# Shaping a nanobody against a JAB domain-containing protein

A tyrosine stands in a loop of our target, a JAB domain-containing protein from Bacteria candidate phyla. Around it lie leucines, prolines and a helix that mixes charged and hydrophobic side chains. What should a nanobody offer such a surface? Every structure and outcome here is computed rather than measured.

The target: MIVTPEERRAIEQQAVAEYPYEACGVIMTRGRERRLLRCRNAQNELHARDPHRFPRDGRTAYRIDDADRLRMIRLEQDGWSVAVIYHSHVDAGAYFSATDRQQALLQGEPLYPDVTYLVVSVVDRRVAGAAAFRWDPAARDFVPVPLGEPWAGPPAPPAPVERPGERR

The starting nanobody: QVQLAESGGGLVQPGGSLRLSCSASGGITDFPGMGWYRQAPGKQRELVASIMKYKDDITNYADSVKGRFTISRDNVEKRVYLEMNNLKPEDTAVYYCNAQIYFADYWGQGTQVTVSS

In silico complex, binder last:
Amino acid sequence: MIVTPEERRAIEQQAVAEYPYEACGVIMTRGRERRLLRCRNAQNELHARDPHRFPRDGRTAYRIDDADRLRMIRLEQDGWSVAVIYHSHVDAGAYFSATDRQQALLQGEPLYPDVTYLVVSVVDRRVAGAAAFRWDPAARDFVPVPLGEPWAGPPAPPAPVERPGERR
Amino acid sequence: QVQLAESGGGLVQPGGSLRLSCSASGGITDFPGMGWYRQAPGKQRELVASIMKYKDDITNYADSVKGRFTISRDNVEKRVYLEMNNLKPEDTAVYYCNAQIYFADYWGQGTQVTVSS
Repeated sequence: MIVTPEERRAIEQQAVAEYPYEACGVIMTRGRERRLLRCRNAQNELHARDPHRFPRDGRTAYRIDDADRLRMIRLEQDGWSVAVIYHSHVDAGAYFSATDRQQALLQGEPLYPDVTYLVVSVVDRRVAGAAAFRWDPAARDFVPVPLGEPWAGPPAPPAPVERPGERR
Repeated sequence: QVQLAESGGGLVQPGGSLRLSCSASGGITDFPGMGWYRQAPGKQRELVASIMKYKDDITNYADSVKGRFTISRDNVEKRVYLEMNNLKPEDTAVYYCNAQIYFADYWGQGTQVTVSS
């Protein structure tokens, strides 16, 4: 199971509350223990401080802030592992973008080969769907994995195309 | 906040060797991706070598250093090393340690390597 019903409700609530900005966070595990860390998206501050280096704001990009990243590291030192990294897409579908793919790789190798990436679509302040992705060593690419029951009401039409420039 | 520190730079003759060392605050070396970059005067910063955490410590090298440089991780001393052999004048640069932590880059202050007669 990728997320529990309680985790799903918390992630959906966070994603709607942070609209029109991307929400982000992680689910960490230690044995049977699970911990949801809803993280702060620092992208707006990075964009404002250095728009040349960070040309997108929090509507189309996310960056887990330093404090949450340090908290994750301290938990890893205490035997926890990241099982899920999630973020939301704002007014777009639940797909694994070129930007998401590029961030997850270093020199063509997965930085986090055992992590499940969860993307939650939020359209017009409502969750419209979600999808999960994992690295497949045989395909050398990220592939969709089953998420269980749907996260939204009736399926939205497929997004017409990925917006140009977003998440390349 | 994670802070990286490099050491081991210096002046060396062509054909010589140096060993660069990188440490992180709190003795943390178990990052998913770490690497060495260099920047010569008037040039852009370029990747020299990278090492990936997981079972085999997968490494990658720039073509210009392949066979001469070796990156390694020592979890006992909690350091990442760059062994530089058969150094050439074109290796002269400031060398920077880099760590990627959950999609963010952290950089050290750099250490100067000068290869000169």

Numbering runs sequentially along each chain, with no antibody scheme, making our tyrosine Y112. The nanobody meets the site mainly through its binding loops, CDR1, CDR2 and CDR3. Each round mutates the parent, the best nanobody so far.

## Round 1: Q100N

Problem: Q100 in CDR3 only grazes target L106, L111 and Y112. What does a shorter amide do?

Solution: Predicted affinity increases, and Q100N is carried forward. Binder N100 and F103 both settle against target L111, suggesting that the shorter side chain fits more comfortably.

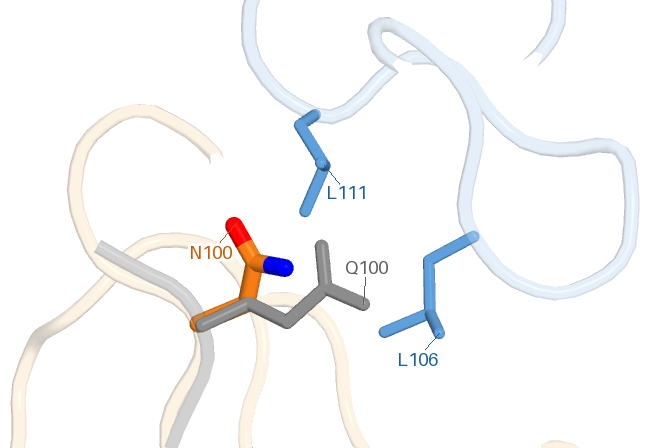
Q100N beside target L106 and L111, with the old side chain gray, the new one orange and target residues blue. Throughout, dashed lines are the polar contacts of just the one model drawn; the text follows the consensus of the predictions, so the two can differ.

## Round 2: Y102D

Problem: Y102 in CDR3 lies against target R69, M72, E76, V82 and Y112, hydrogen-bonding to E76 and, through its backbone, to Y112. How does aspartate fare here?

Solution: Computed binding goes down sharply, and the nanobody cannot be placed reliably. A small, charged group probably cannot replace a ring among hydrophobic neighbors.

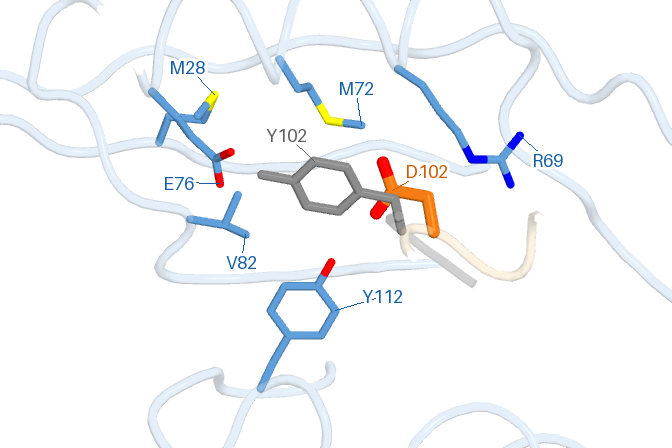
Y102D laid onto the parent's pose, near target R69, M72, E76 and Y112.

## Round 3: Y54W and N100S

Problem: Y54 in CDR2 rests on target P113, and binder N100 on target L111. What if the first grows and the second shrinks?

Solution: The variant is a much poorer predicted binder. W54 adds packing and a hydrogen bond to target P110, but S100 only brushes L111, which binder F103 also loses. That loosening may outweigh the new bond, though neither mutation is tested alone.

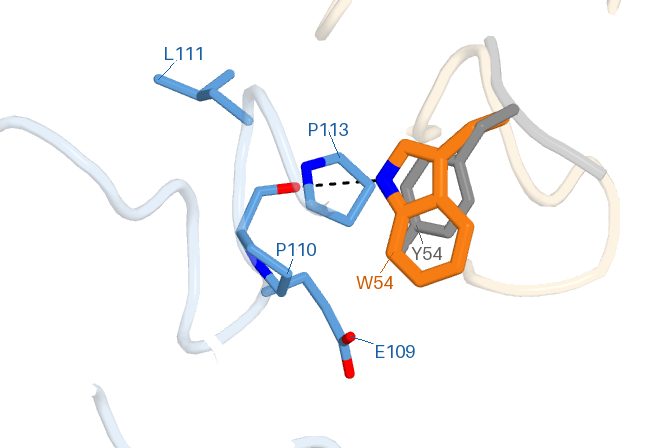
Y54W beside target E109, P110, L111 and P113.

## Round 4: Y54F and F103V

Problem: Binder Y54 touches target P113, while F103 in CDR3 sits among target I85, Q103, L111, Y112 and Y117. What follows when one loses its hydroxyl and the other its ring?

Solution: Predicted affinity decreases greatly. F54 keeps P113, but V103 reaches only Q103. An underfilled pocket is the likely cause, although Y54F may contribute.

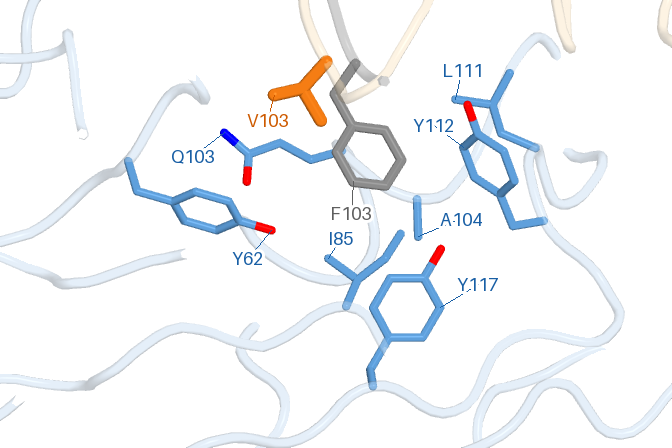
F103V among target I85, Q103, L111, Y112 and Y117.

## Round 5: Y54F and Y102D

Problem: Binder Y54 meets target P113, and Y102 spans the target's helix and Y112. What happens when these mutations are paired?

Solution: Computed binding goes far down, with no dependable pose to inspect. Y102D does the same alone, so we learn little about Y54F.

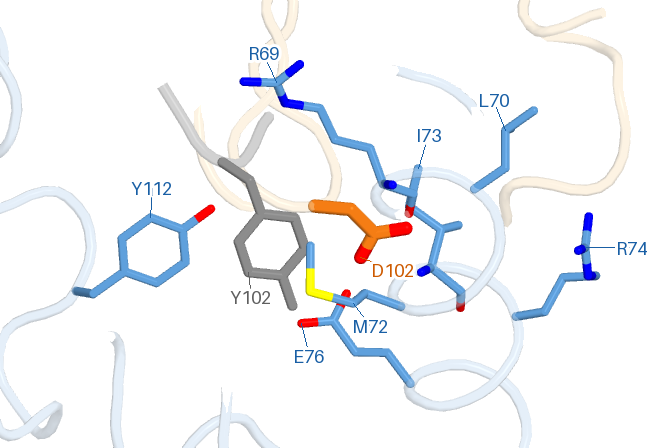
Y102D superimposed on the parent's pose, near target R69, M72, I73 and E76.

## Round 6: Y102V

Problem: Binder Y102 has nonpolar neighbors in target M72 and V82. How does valine, small and hydrophobic, compare?

Solution: It makes a far poorer predicted binder. V102 touches target I64, M72 and Y112, and binder K53 and Y54 pick up target E76. However, binder F103 loses I85, L111 and Y112, so the tyrosine may also help seat its neighbor.

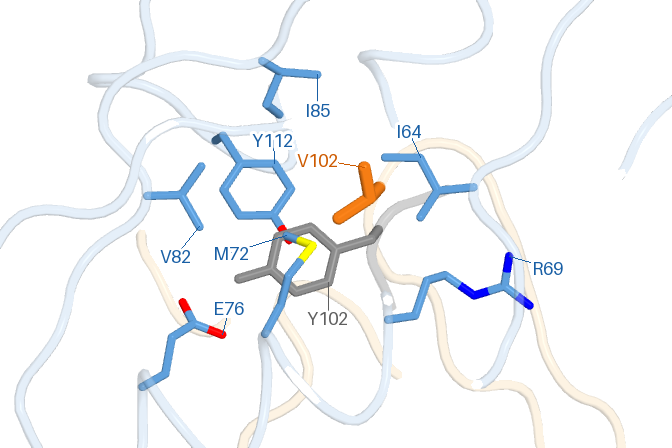
Y102V among target I64, M72, E76 and Y112.

## Round 7: P32L, M52I and I101D

Problem: P32 in CDR1 touches target L111 and Y112, M52 in CDR2 touches L106, E109 and L111, and I101 in CDR3 touches I73. What comes of altering all three loops?

Solution: Predicted affinity decreases. D101 forms a salt bridge with target R69, L32 keeps its predecessor's partners, and I52 loses L111. The pose shifts, taking binder Y102 off R69 and M72 toward Y62, I85 and Q103. That displacement may be the cost, but no single mutation can be blamed.

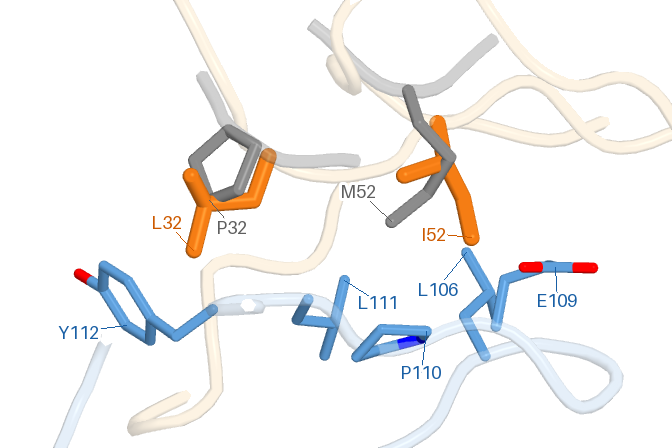
M52I and P32L beside target L106, E109, L111 and Y112.

## Round 8: Y102R

Problem: Binder Y102 contacts both acidic E76 and basic R69 on the target. What does a long, positive side chain do there?

Solution: Computed binding goes down steeply, and no trustworthy pose emerges. Repulsion from R69 is possible, but aspartate, valine and arginine share a simpler liability: none has the aromatic ring.

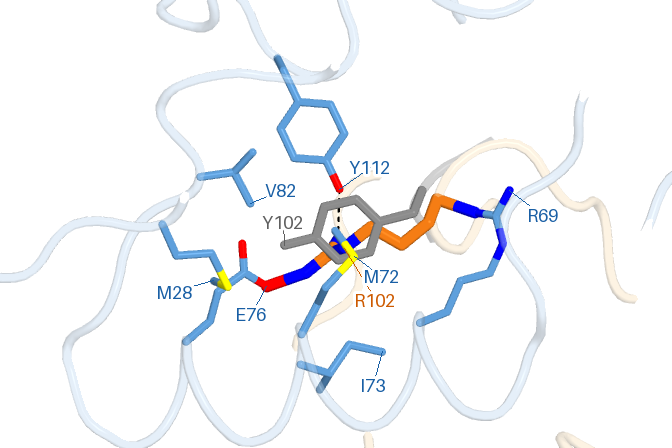
Y102R near target R69, M72, E76 and Y112.

## Round 9: M52W

Problem: Binder M52 lies across target L106, E109 and L111. How does bulky tryptophan compare?

Solution: This is a poorer predicted binder. W52 meets target E109 and P110 and hydrogen-bonds to the P110 backbone, but leaves both leucines. Flexible methionine probably follows this loop more closely.

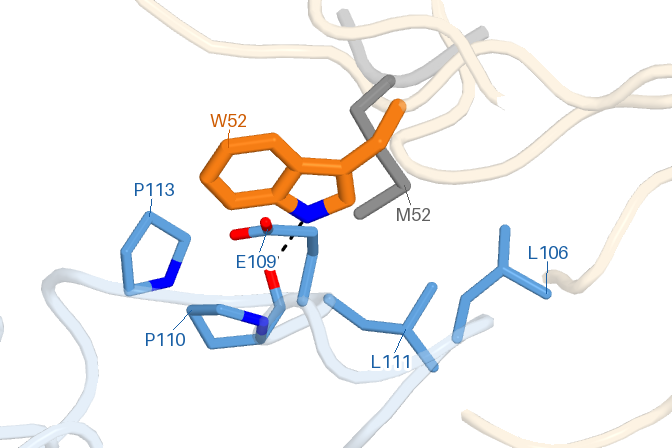
M52W beside target L106, E109, P110 and L111.

## Round 10: M52Y

Problem: Take the same methionine, against target L106, E109 and L111. What about tyrosine?

Solution: Again, predicted affinity decreases. Y52 keeps E109 and L111 and bonds to the target's P110 backbone. Both aromatic replacements give up L106, and the added hydrogen bond apparently does not compensate.

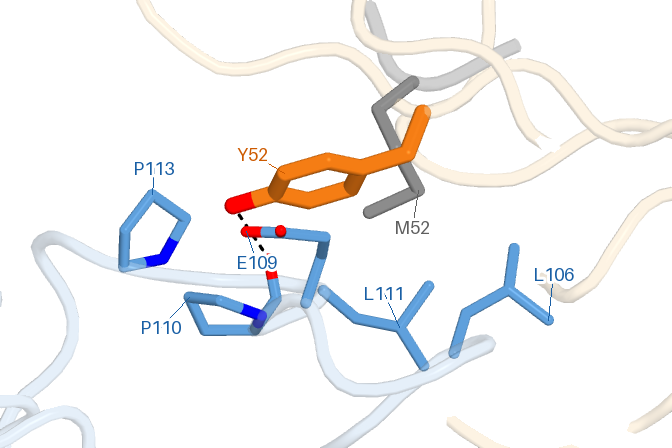
M52Y beside target L106, E109, P110 and L111.

## Round 11: P32A and K55L

Problem: Binder P32 rests on target L111 and Y112, while K55 in CDR2 has no lasting partner. What do alanine and leucine change?

Solution: Computed binding goes up, and this variant becomes the parent. A32 retains both contacts, and L55 covers target E109, P110 and P113. Binder Y54 gains Y112 and a hydrogen bond to E76, though F103 loses L111. Leucine against the prolines is a plausible reason, but the mutations arrive together and share the credit.

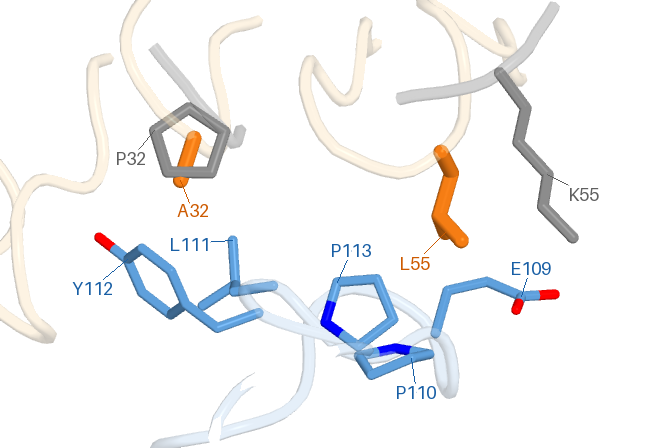
P32A and K55L along target E109, P110, L111, Y112 and P113.

## Round 12: M52L, I58K and I101L

Problem: Binder M52 touches target L106, E109 and L111, I58 in CDR2 now has no stable contact, and I101 touches target R69 and I73. What do two leucines and a lysine do?

Solution: Predicted affinity is essentially unchanged, so the parent stays. K58 forms a salt bridge with target E109, and L101 holds R69 and I73. Meanwhile L52 loses L111, and CDR1 loses I73 and Q77. Gains and losses seem to cancel.

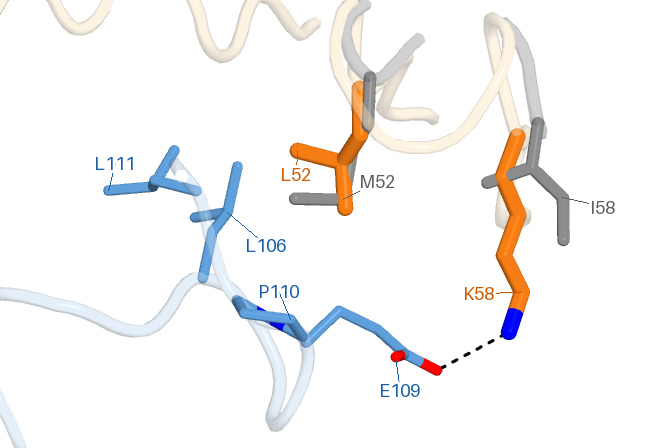
M52L and I58K beside target L106, E109 and L111.

## Round 13: M52L and I101L

Problem: Start again from binder M52 on the target's loop and I101 on target R69 and I73. What do the leucines do without the lysine?

Solution: Computed binding goes down. L52 again lacks L111, L101 touches only I73, and CDR1 sheds contacts. Since only I58K separates this variant from the previous one, the lysine helps in this setting, probably through its salt bridge.

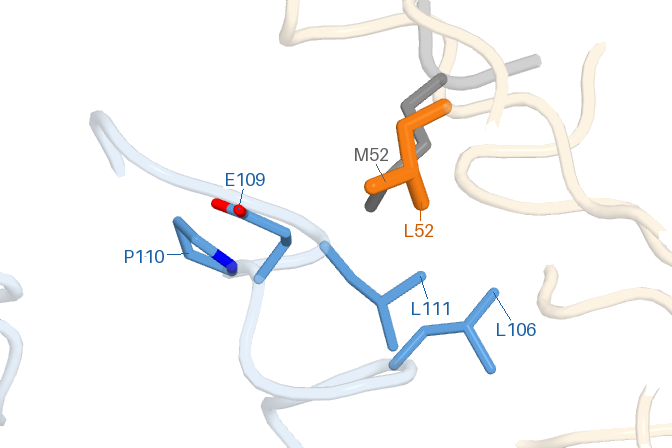
M52L beside target L106, E109, P110 and L111.

## Round 14: D30A, Y54K and D56G

Problem: D30 in CDR1 and D56 in CDR2 make no consistent contact, while Y54 bonds to target E76 and leans on Y112 and P113. How does a more positive nanobody fare?

Solution: It is a much poorer predicted binder. A30 reaches target E76, G56 stays unengaged, and K54 merely skims P113. Losing the tyrosine is the likeliest cause, though lost CDR1 contacts or glycine's flexibility could also matter.

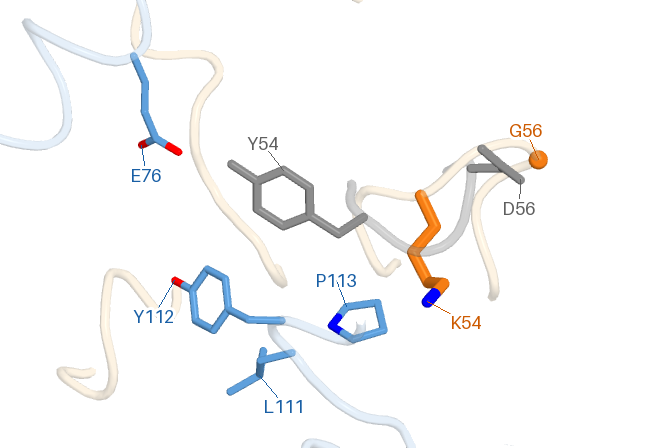
Y54K and D56G with target E76, Y112 and P113.

## Round 15: G33A, M52L and I58K

Problem: G33 in CDR1 hardly reaches target L106 and L111, M52 lies on both and on E109, and I58 lacks a regular partner. What does this combination do?

Solution: Predicted affinity increases, and all three mutations are kept. K58 pairs with target E109, L52 touches only E109, and A33 still just grazes the leucines. Binder F103 regains L111 as A32 and N100 lose it, and binder Y106 settles on target D66. The salt bridge probably helps, but the contacts leave alanine's role unexplained.

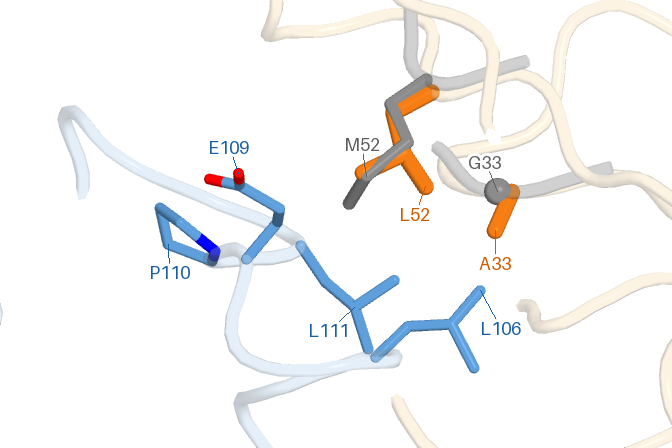
M52L and G33A beside target L106, E109 and L111.

## What does this target want?

The best design comes from round 15 and carries P32A, G33A, M52L, K55L, I58K and Q100N. It is a far better predicted binder than the start, with a confidently modelled interface.

Its sequence: QVQLAESGGGLVQPGGSLRLSCSASGGITDFAAMGWYRQAPGKQRELVASILKYLDDKTNYADSVKGRFTISRDNVEKRVYLEMNNLKPEDTAVYYCNANIYFADYWGQGTQVTVSS

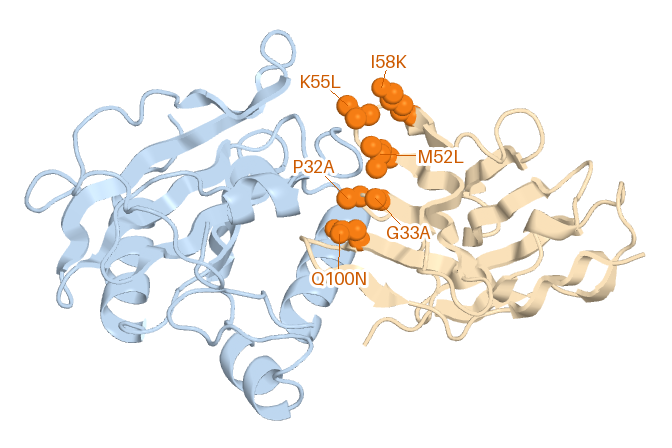
The final complex, with the target pale blue, the binder pale orange and side chains that differ from the start as orange spheres.

The predictions favor an aromatic core on the binder: Y102 between the target's helix and Y112, F103 in the pocket lined by target I85, Y112 and Y117, and Y54 reaching target E76 and P113. Beside it, binder I28, F31 and I101 cover target I73, while binder K53 and Y106 make polar contacts with target E76 and D66, respectively.

Around that core, they favor a short amide at binder position 100 and a lysine at 58 facing target E109. Leucine at 55 and alanines at 32 and 33 are supported only in combinations. They disfavor replacing Y102, aromatic bulk at 52, and combinations that strip the ring from 54 or 103. Above all, they suggest avoiding a new hydrogen bond or salt bridge that comes at the expense of the core's packing.